Scientist: The surface this nanobody covers is a strand and the neighbouring helices of a RelE-family toxin from Abiotrophia.

The target sequence is: MTYSYEFTQKAEEDLEVILDYLTKELKNQQAAKKFLDALHECLKNLLVFPESGERVRNPYLPALGIRRKIIGHYIIYYAPYPKERKLRIIRLGHGLQDQAHLFMDLKSH

The starting nanobody is: QVQLVESGGGMVQPGGSLRLSCAASGFDVNLPNMAWVRRAPGKGPEWVSTITINGDEIYYADSVKGRFTISRDNAKNTLYLQMNSLKPEDTALYYCARLKWTSDIQSVDSVDYWGQGTQVTVSS

Computed backbone of the complex, before any changes:
Amino acid sequence: MTYSYEFTQKAEEDLEVILDYLTKELKNQQAAKKFLDALHECLKNLLVFPESGERVRNPYLPALGIRRKIIGHYIIYYAPYPKERKLRIIRLGHGLQDQAHLFMDLKSH
Amino acid sequence: QVQLVESGGGMVQPGGSLRLSCAASGFDVNLPNMAWVRRAPGKGPEWVSTITINGDEIYYADSVKGRFTISRDNAKNTLYLQMNSLKPEDTALYYCARLKWTSDIQSVDSVDYWGQGTQVTVSS
């Protein structure tokens, strides 16, 4: 009934980059906490409504079924796996980044 | 560099109490999910408790529910475990742990970093 989620290695790296920027370059722990709170709430909602994200065309692995959600200035990209009742968090990006670049190294999962 | 340093262990009689502390460095203890894990003599690691980011959700292993309380102190970057009504079977080396980014937060399989542990011994 309830989905679970996990991050890919690349998504974990993306998250570390975001948190390092907010905490180390901007020195803004409050912004980092707000971002993580919003990410946490987004993930909780996706576990209930796994297909609520906007579909995203992926020219490299179109069968993967990538969807996205906006979290402030950031975008989370994920794929739902209904048979396994799992969400795989593929990438996190800034809203101004080129999405095609984010998907170039994706593999079928 | 991530470091987790546990303290507050010791010897106590059954029914007694102890408060464990875990000083975190290299990261803000409030950002990730944090857990306590214990290892009894001759046994593998056992998950004890998890507190999620911002403290919204708290989970306990059935064996400690109602007796143990996990908490965090943001100002001191410290994780705590208050242990009450201690039993001989609670005797173990207790580890502070940082978890990976996953919804599987009630197991040792998701641990990213651990400390060196602090010994808790409950005996008459």
């Amino acid at each position: 009934m309830t989905y679970s989620y996990e991050f890919t290695q690349k998504a974990e790296e993306d998250l570390e980059v975001i948190l390092d920027y907010l905490t180390k370059e901007l020195k803004n722990q409050q912004a980092a906490k707000k971002f993580l709170d919003a990410l946490h709430e987004c993930l909780k909602n996706l576990l209930v409504f796994p297909e609520s994200g906007e579909r995203v065309r992926n020219p490299y692995l179109p069968a993967l079924g990538i969807r996205r959600k906006i979290i402030g200035h950031y975008i989370i990209y994920y794929a739902p796996y209904p048979k396994e009742r799992k969400l795989r968090i593929i990438r996190l990006g800034h809203g101004l980044q080129d999405q095609a670049h984010l998907f170039m190294d994706l593999k079928s999962h | 560099q991530v470091q987790l340093v546990e303290s507050g262990g010791g010897m106590v009689q059954p029914g007694g109490s102890l408060r464990l502390s875990c000083a975190a460095s290299g990261f803000d203890v409030n950002l990730p999910n944090m857990a306590w894990v214990r290892r009894a003599p001759g046994k593998g690691p056992e998950w004890v408790s998890t507190i999620t980011i911002n403290g919204d959700e708290i989970y306990y292993a059935d064996s400690v529910k109602g007796r143990f309380t996990i908490s965090r102190d943001n100002a001191k970057n410290t994780l705590y475990l208050q242990m009450n009504s201690l039993k001989p079977e609670d005797t173990a080396l207790y580890y502070c742990a940082r978890l990976k980014w996953t919804s599987d937060i009630q197991s040792v399989d998701s641990v990213d970093y651990w400390g060196q542990g602090t010994q808790v011994t409950v005996s008459s």

How do they meet?

Colleague: CDR3 runs along the target's strand and reaches toward the helices, where CDR1 and CDR2 also sit. Numbering is sequential along each chain, not an antibody scheme. Every structure and effect on binding here is computed, not measured.

Scientist: What happens with L31D and S103T?

Colleague: Binder Leu31 rests on target Leu36, while binder Ser103 touches target Ser4 and hydrogen-bonds to the Tyr5 backbone through both its backbone and side chain. The mutant ranks lower than the start, with no reliable pose. A charge beside leucine may be costly, but the two effects can't be separated here.

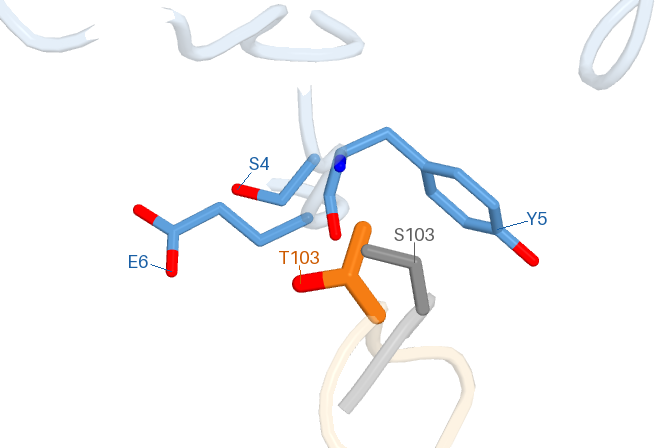
S103T is overlaid on the earlier pose, with the old side chain gray, the new one orange and target Ser4, Tyr5 and Glu6 blue. The close-ups each come from a single predicted structure, whose polar contacts are dashed; the text counts only contacts that most of the models share.

Scientist: And W101F with S103D?

Colleague: Binder Trp101 lies against target Phe7, Leu15 and Leu36, beside Ser103 and its bonds to the strand. Computed binding goes down, and the binder's placement is uncertain. Both CDR3 footholds may be disturbed.

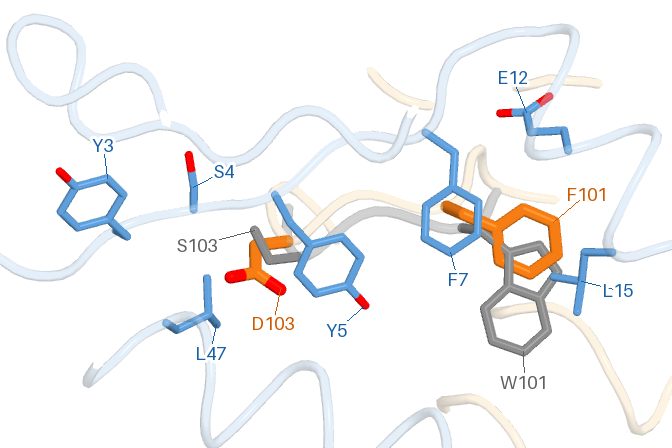
W101F and S103D appear with target Tyr5, Phe7 and Leu15.

Scientist: What about D28R with W101L?

Colleague: Binder Asp28 only grazes target Gln29, whereas Trp101 covers that hydrophobic patch. This mutant ranks worse than the start and has no dependable pose. Leucine may cover too little, though arginine could contribute.

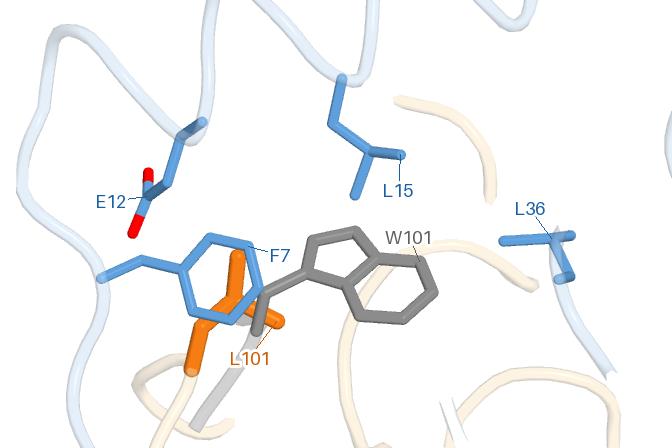
W101L is shown among target Phe7, Glu12, Leu15 and Leu36.

Scientist: How does S103Y fare?

Colleague: It replaces the serine bonded to target Tyr5, and the mutant is expected to be a weaker binder. No clear pose emerges; the ring is probably too bulky beside the strand.

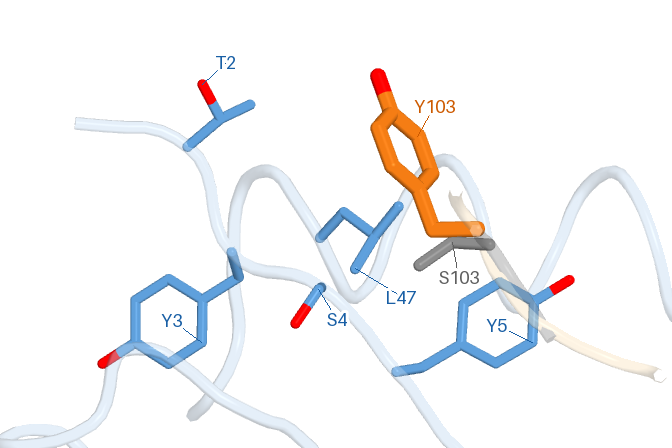
S103Y is drawn beside target Ser4, Tyr5 and Leu47.

Scientist: And I53Y, in CDR2?

Colleague: Binder Ile53 contacts Leu36 and His40 on a target helix. The mutant ranks higher and becomes the best design so far. Tyrosine keeps both contacts and hydrogen-bonds to target Asp37, which loses its bond to binder Asn54. Binder Leu31 also reaches target Leu19. A ring tipped with a hydroxyl seems to suit this partly greasy, partly polar spot.

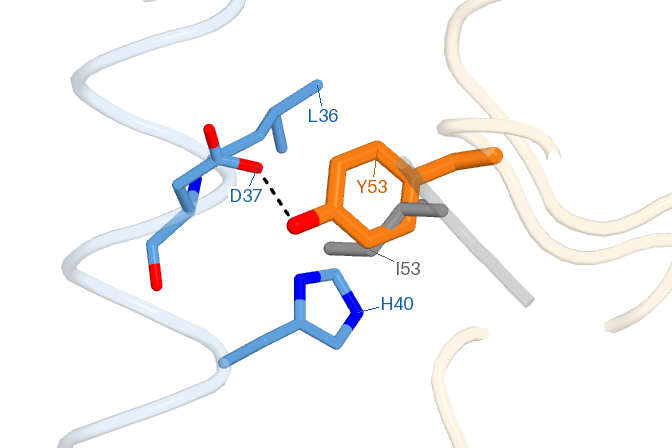
I53Y faces target Leu36, Asp37 and His40.

Scientist: With Tyr53 carried forward, what do W101K and T102Y do?

Colleague: Binder Trp101 now pairs backbones with target Phe7 and touches Glu12 and His40 besides its hydrophobic patch. Binder Thr102 bonds to the target's Tyr5 backbone. Computed binding goes down sharply, leaving no trustworthy pose. Burying a charge and losing threonine's bond are both plausible causes.

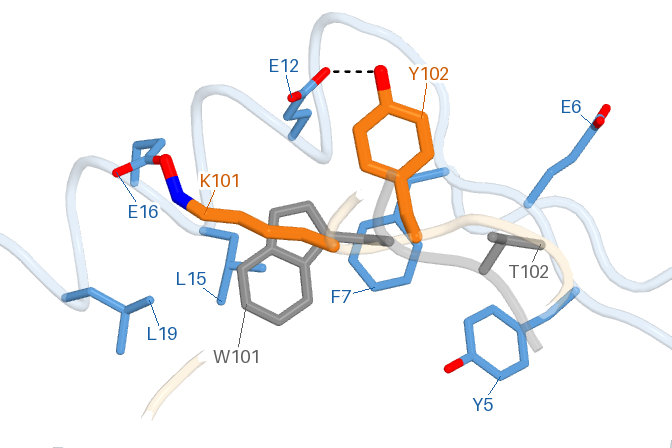
W101K and T102Y appear with target Tyr5, Phe7, Glu12 and Leu15.

Scientist: What of Y53H with T102V?

Colleague: Binder Tyr53 bonds to target Asp37, and Thr102 to the target's strand. The mutant is far inferior by the score and can't be placed confidently. Valine lacks threonine's hydroxyl and histidine has less reach than tyrosine, so either could matter.

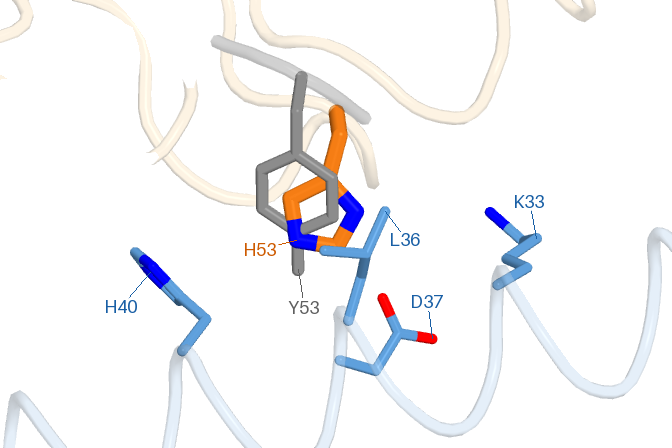
Y53H is shown near target Lys33, Leu36, Asp37 and His40.

Scientist: And S103D alone?

Colleague: Binder Ser103 holds the target's Tyr5 through backbone and hydroxyl. The mutant ranks lower. Aspartate keeps a side-chain bond there, and binder Tyr53 gains one to the target's Leu36 backbone, but backbone pairing with target Tyr5 and Phe7 disappears. The carboxylate probably pushes CDR3 out of alignment.

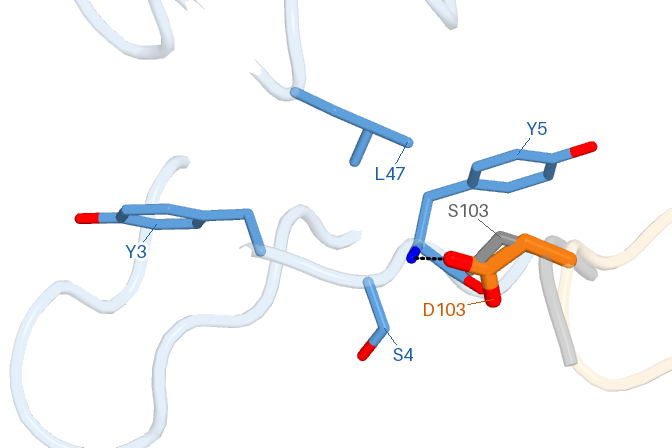
S103D sits beside target Ser4, Tyr5 and Leu47.

Scientist: How does Y53R compare?

Colleague: The binder's tyrosine lies across target Leu36, Asp37 and His40. With arginine, computed binding goes down. It forms a salt bridge to Asp37 and bonds to the Leu36 backbone, but stops packing against Asp37 and His40, while binder Leu31 loses target Leu19. Charge pairing apparently doesn't make up for the ring's fit.

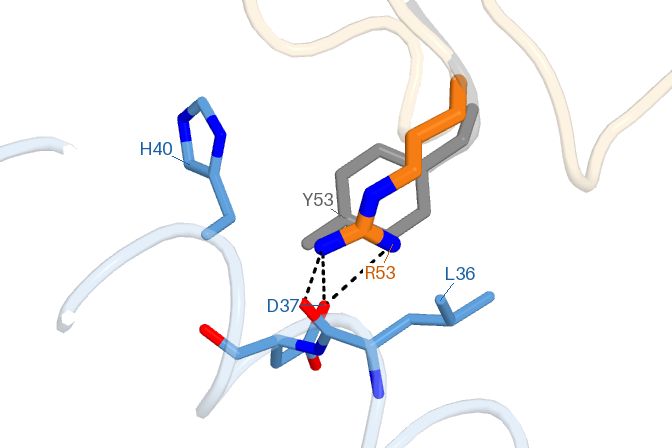
Y53R is drawn with target Leu36, Asp37 and His40.

Scientist: What about L31Y with S103T?

Colleague: Binder Leu31 touches target Leu19 and Leu36, and Ser103 pairs with the strand. The mutant ranks about the same, so neither mutation is kept. Binder Tyr31 adds target Thr23 and a bond to Gln29, while Thr103 preserves the strand bonds and reaches target Leu47. The added contacts don't explain the tie.

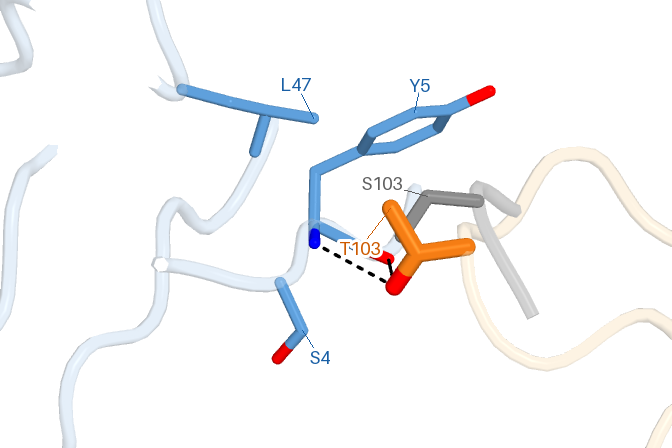
S103T appears beside target Ser4, Tyr5 and Leu47.

Scientist: And W101F with S103D, now that Tyr53 is present?

Colleague: Binder Trp101 and Ser103 pair backbones with target Phe7 and Tyr5. The mutant is inferior by the score. Phenylalanine finds new target neighbours, including Leu39 and Leu43, but binder positions 101 to 103 lose their hydrogen bonds to the strand. Extra hydrophobic contact seems a poor substitute.

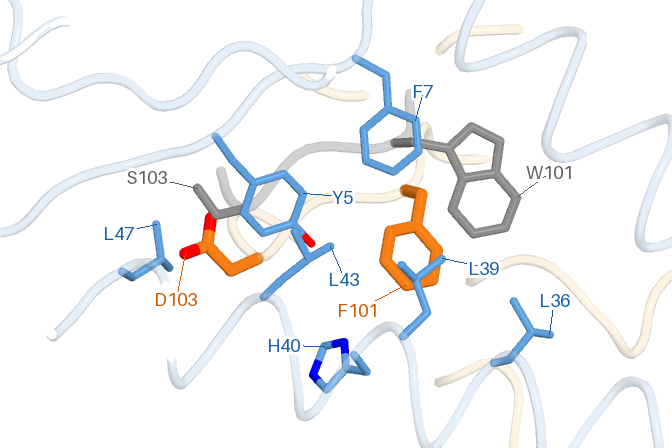
W101F and S103D are shown with target Tyr5, Phe7, Leu39 and Leu43.

Scientist: What does S103M do?

Colleague: It trades the hydroxyl bonded to target Tyr5 for a long nonpolar chain. This is expected to be a much weaker binder, and no convincing pose is found. Both crowding and the missing bond may contribute.

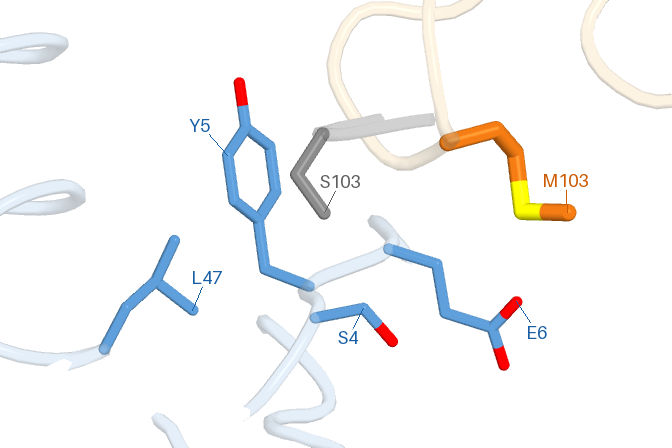
S103M is overlaid on the earlier pose near target Ser4, Tyr5 and Leu47.

Scientist: And S103V?

Colleague: The same serine on target Tyr5 gives way to a short, branched side chain. The mutant ranks far worse, again without a reliable pose. Valine is shaped like threonine, which is tolerated alongside L31Y, so the absent hydroxyl is the likely problem.

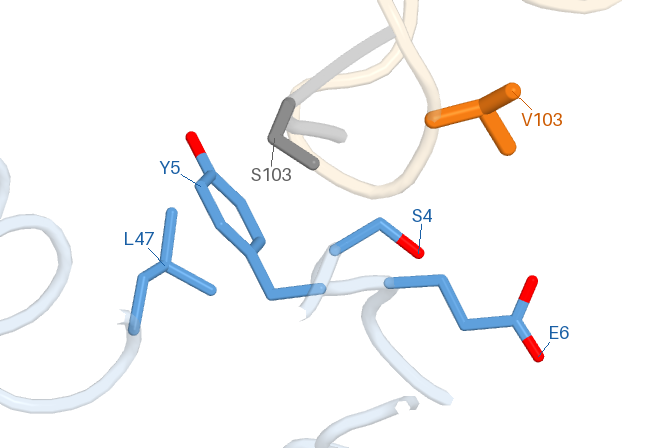
S103V is overlaid on the earlier pose near target Ser4, Tyr5 and Glu6.

Scientist: How about N30R with S103A?

Colleague: Binder Asn30, in CDR1, has no stable target contact, while Ser103 bonds to the strand. Computed binding goes down. Arginine just brushes target Gln29, and alanine touches target Tyr5 without hydrogen-bonding. That fits a need for the hydroxyl, although arginine may share the blame.

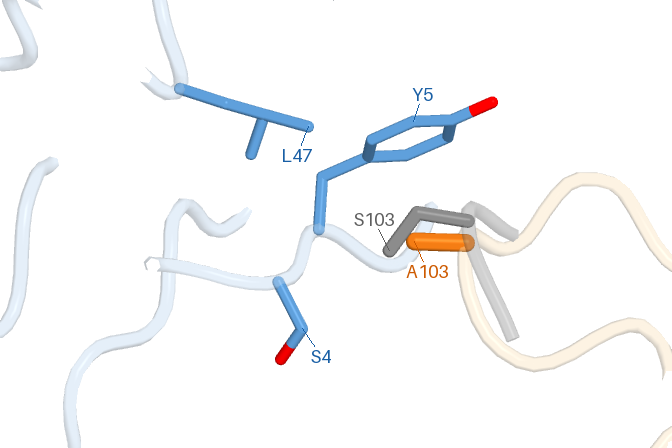
S103A is drawn with target Ser4, Tyr5 and Leu47.

Scientist: What happens with P32Y?

Colleague: Binder Pro32, also in CDR1, makes no lasting contact with the target. The mutant ranks far higher and becomes the best design so far. Tyrosine settles against target Leu19. Elsewhere, binder Asp28 bonds to target Gln29, binder Tyr53 bonds to the target's Leu36 backbone, and binder Ser103 touches target Ser4. The ring probably covers unused hydrophobic surface, and removing proline may let the loop adjust.

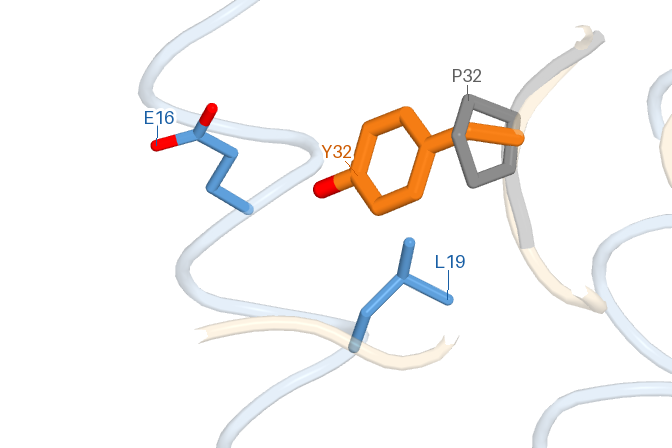
P32Y is shown beside target Glu16 and Leu19.

Scientist: Keeping both tyrosines, what do S103T and D112A do?

Colleague: Binder Ser103 contacts target Ser4 and Tyr5, and Asp112 in CDR3 lies near the target's Glu16, also negative. The mutant is superior by the score, so both mutations carry forward. Threonine retains the strand bonds and adds target Leu47, while alanine makes no steady contact. Relieved repulsion and added packing could each help, but neither is tested alone.

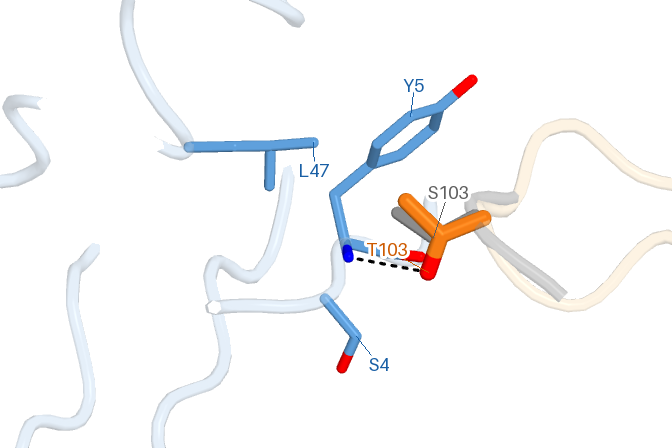
S103T lies alongside target Ser4, Tyr5 and Leu47.

Scientist: And N30D?

Colleague: Binder Asn30 now leans on target Lys33. Computed binding is essentially unchanged, so asparagine stays. Aspartate forms a salt bridge with Lys33 and a hydrogen bond to target Gln29, gains perhaps offset by the cost of shedding water.

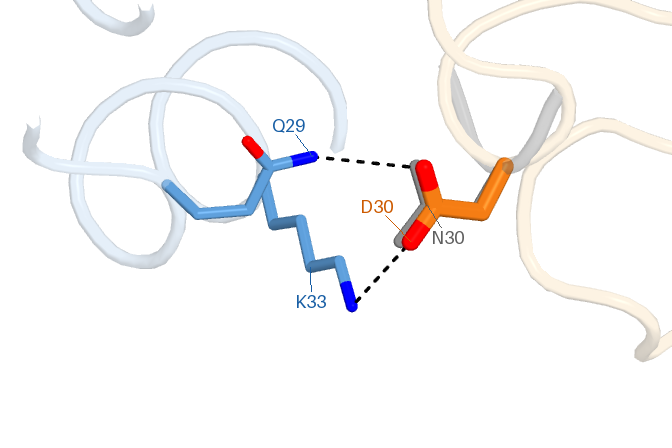
N30D appears with target Gln29 and Lys33.

Scientist: Which design is best overall?

Colleague: The one carrying P32Y, I53Y, S103T and D112A. It ranks far higher than the start, and its interface is predicted with confidence.

Its sequence is: QVQLVESGGGMVQPGGSLRLSCAASGFDVNLYNMAWVRRAPGKGPEWVSTITYNGDEIYYADSVKGRFTISRDNAKNTLYLQMNSLKPEDTALYYCARLKWTTDIQSVDSVAYWGQGTQVTVSS

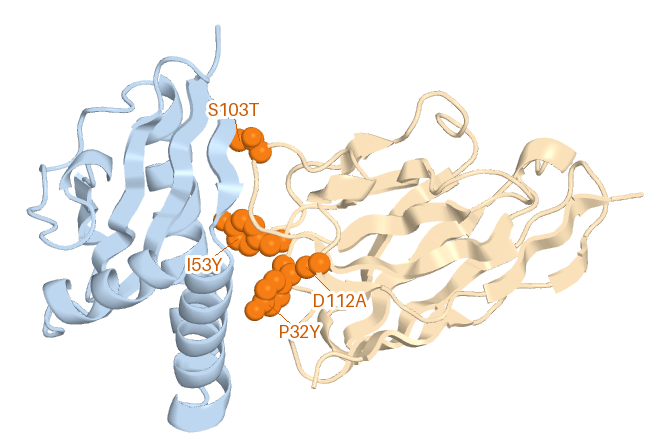
The final complex shows the target in pale blue and the binder in pale orange, with side chains that differ from the start as orange spheres.

Scientist: So what does this target want from a binder?

Colleague: The predictions favor CDR3 positions 101 to 103 hydrogen-bonded along the target's strand at Tyr5 and Phe7. Binder position 103 does best with a small hydroxyl side chain, serine or threonine, rather than a bulky, nonpolar or acidic one. Binder Trp101, on the hydrophobic patch, and Thr102 look worth keeping, though they are only ever changed alongside other mutations.

Against the helices, the predictions favor tyrosine at binder position 32, over target Leu19, and at 53, where it packs and bonds to target Asp37. Binder position 31 appears to accept leucine or tyrosine. They also suggest avoiding negative charge near target Glu16, which pairs with binder Arg98, and never giving up strand bonds or aromatic packing merely to add a contact or salt bridge.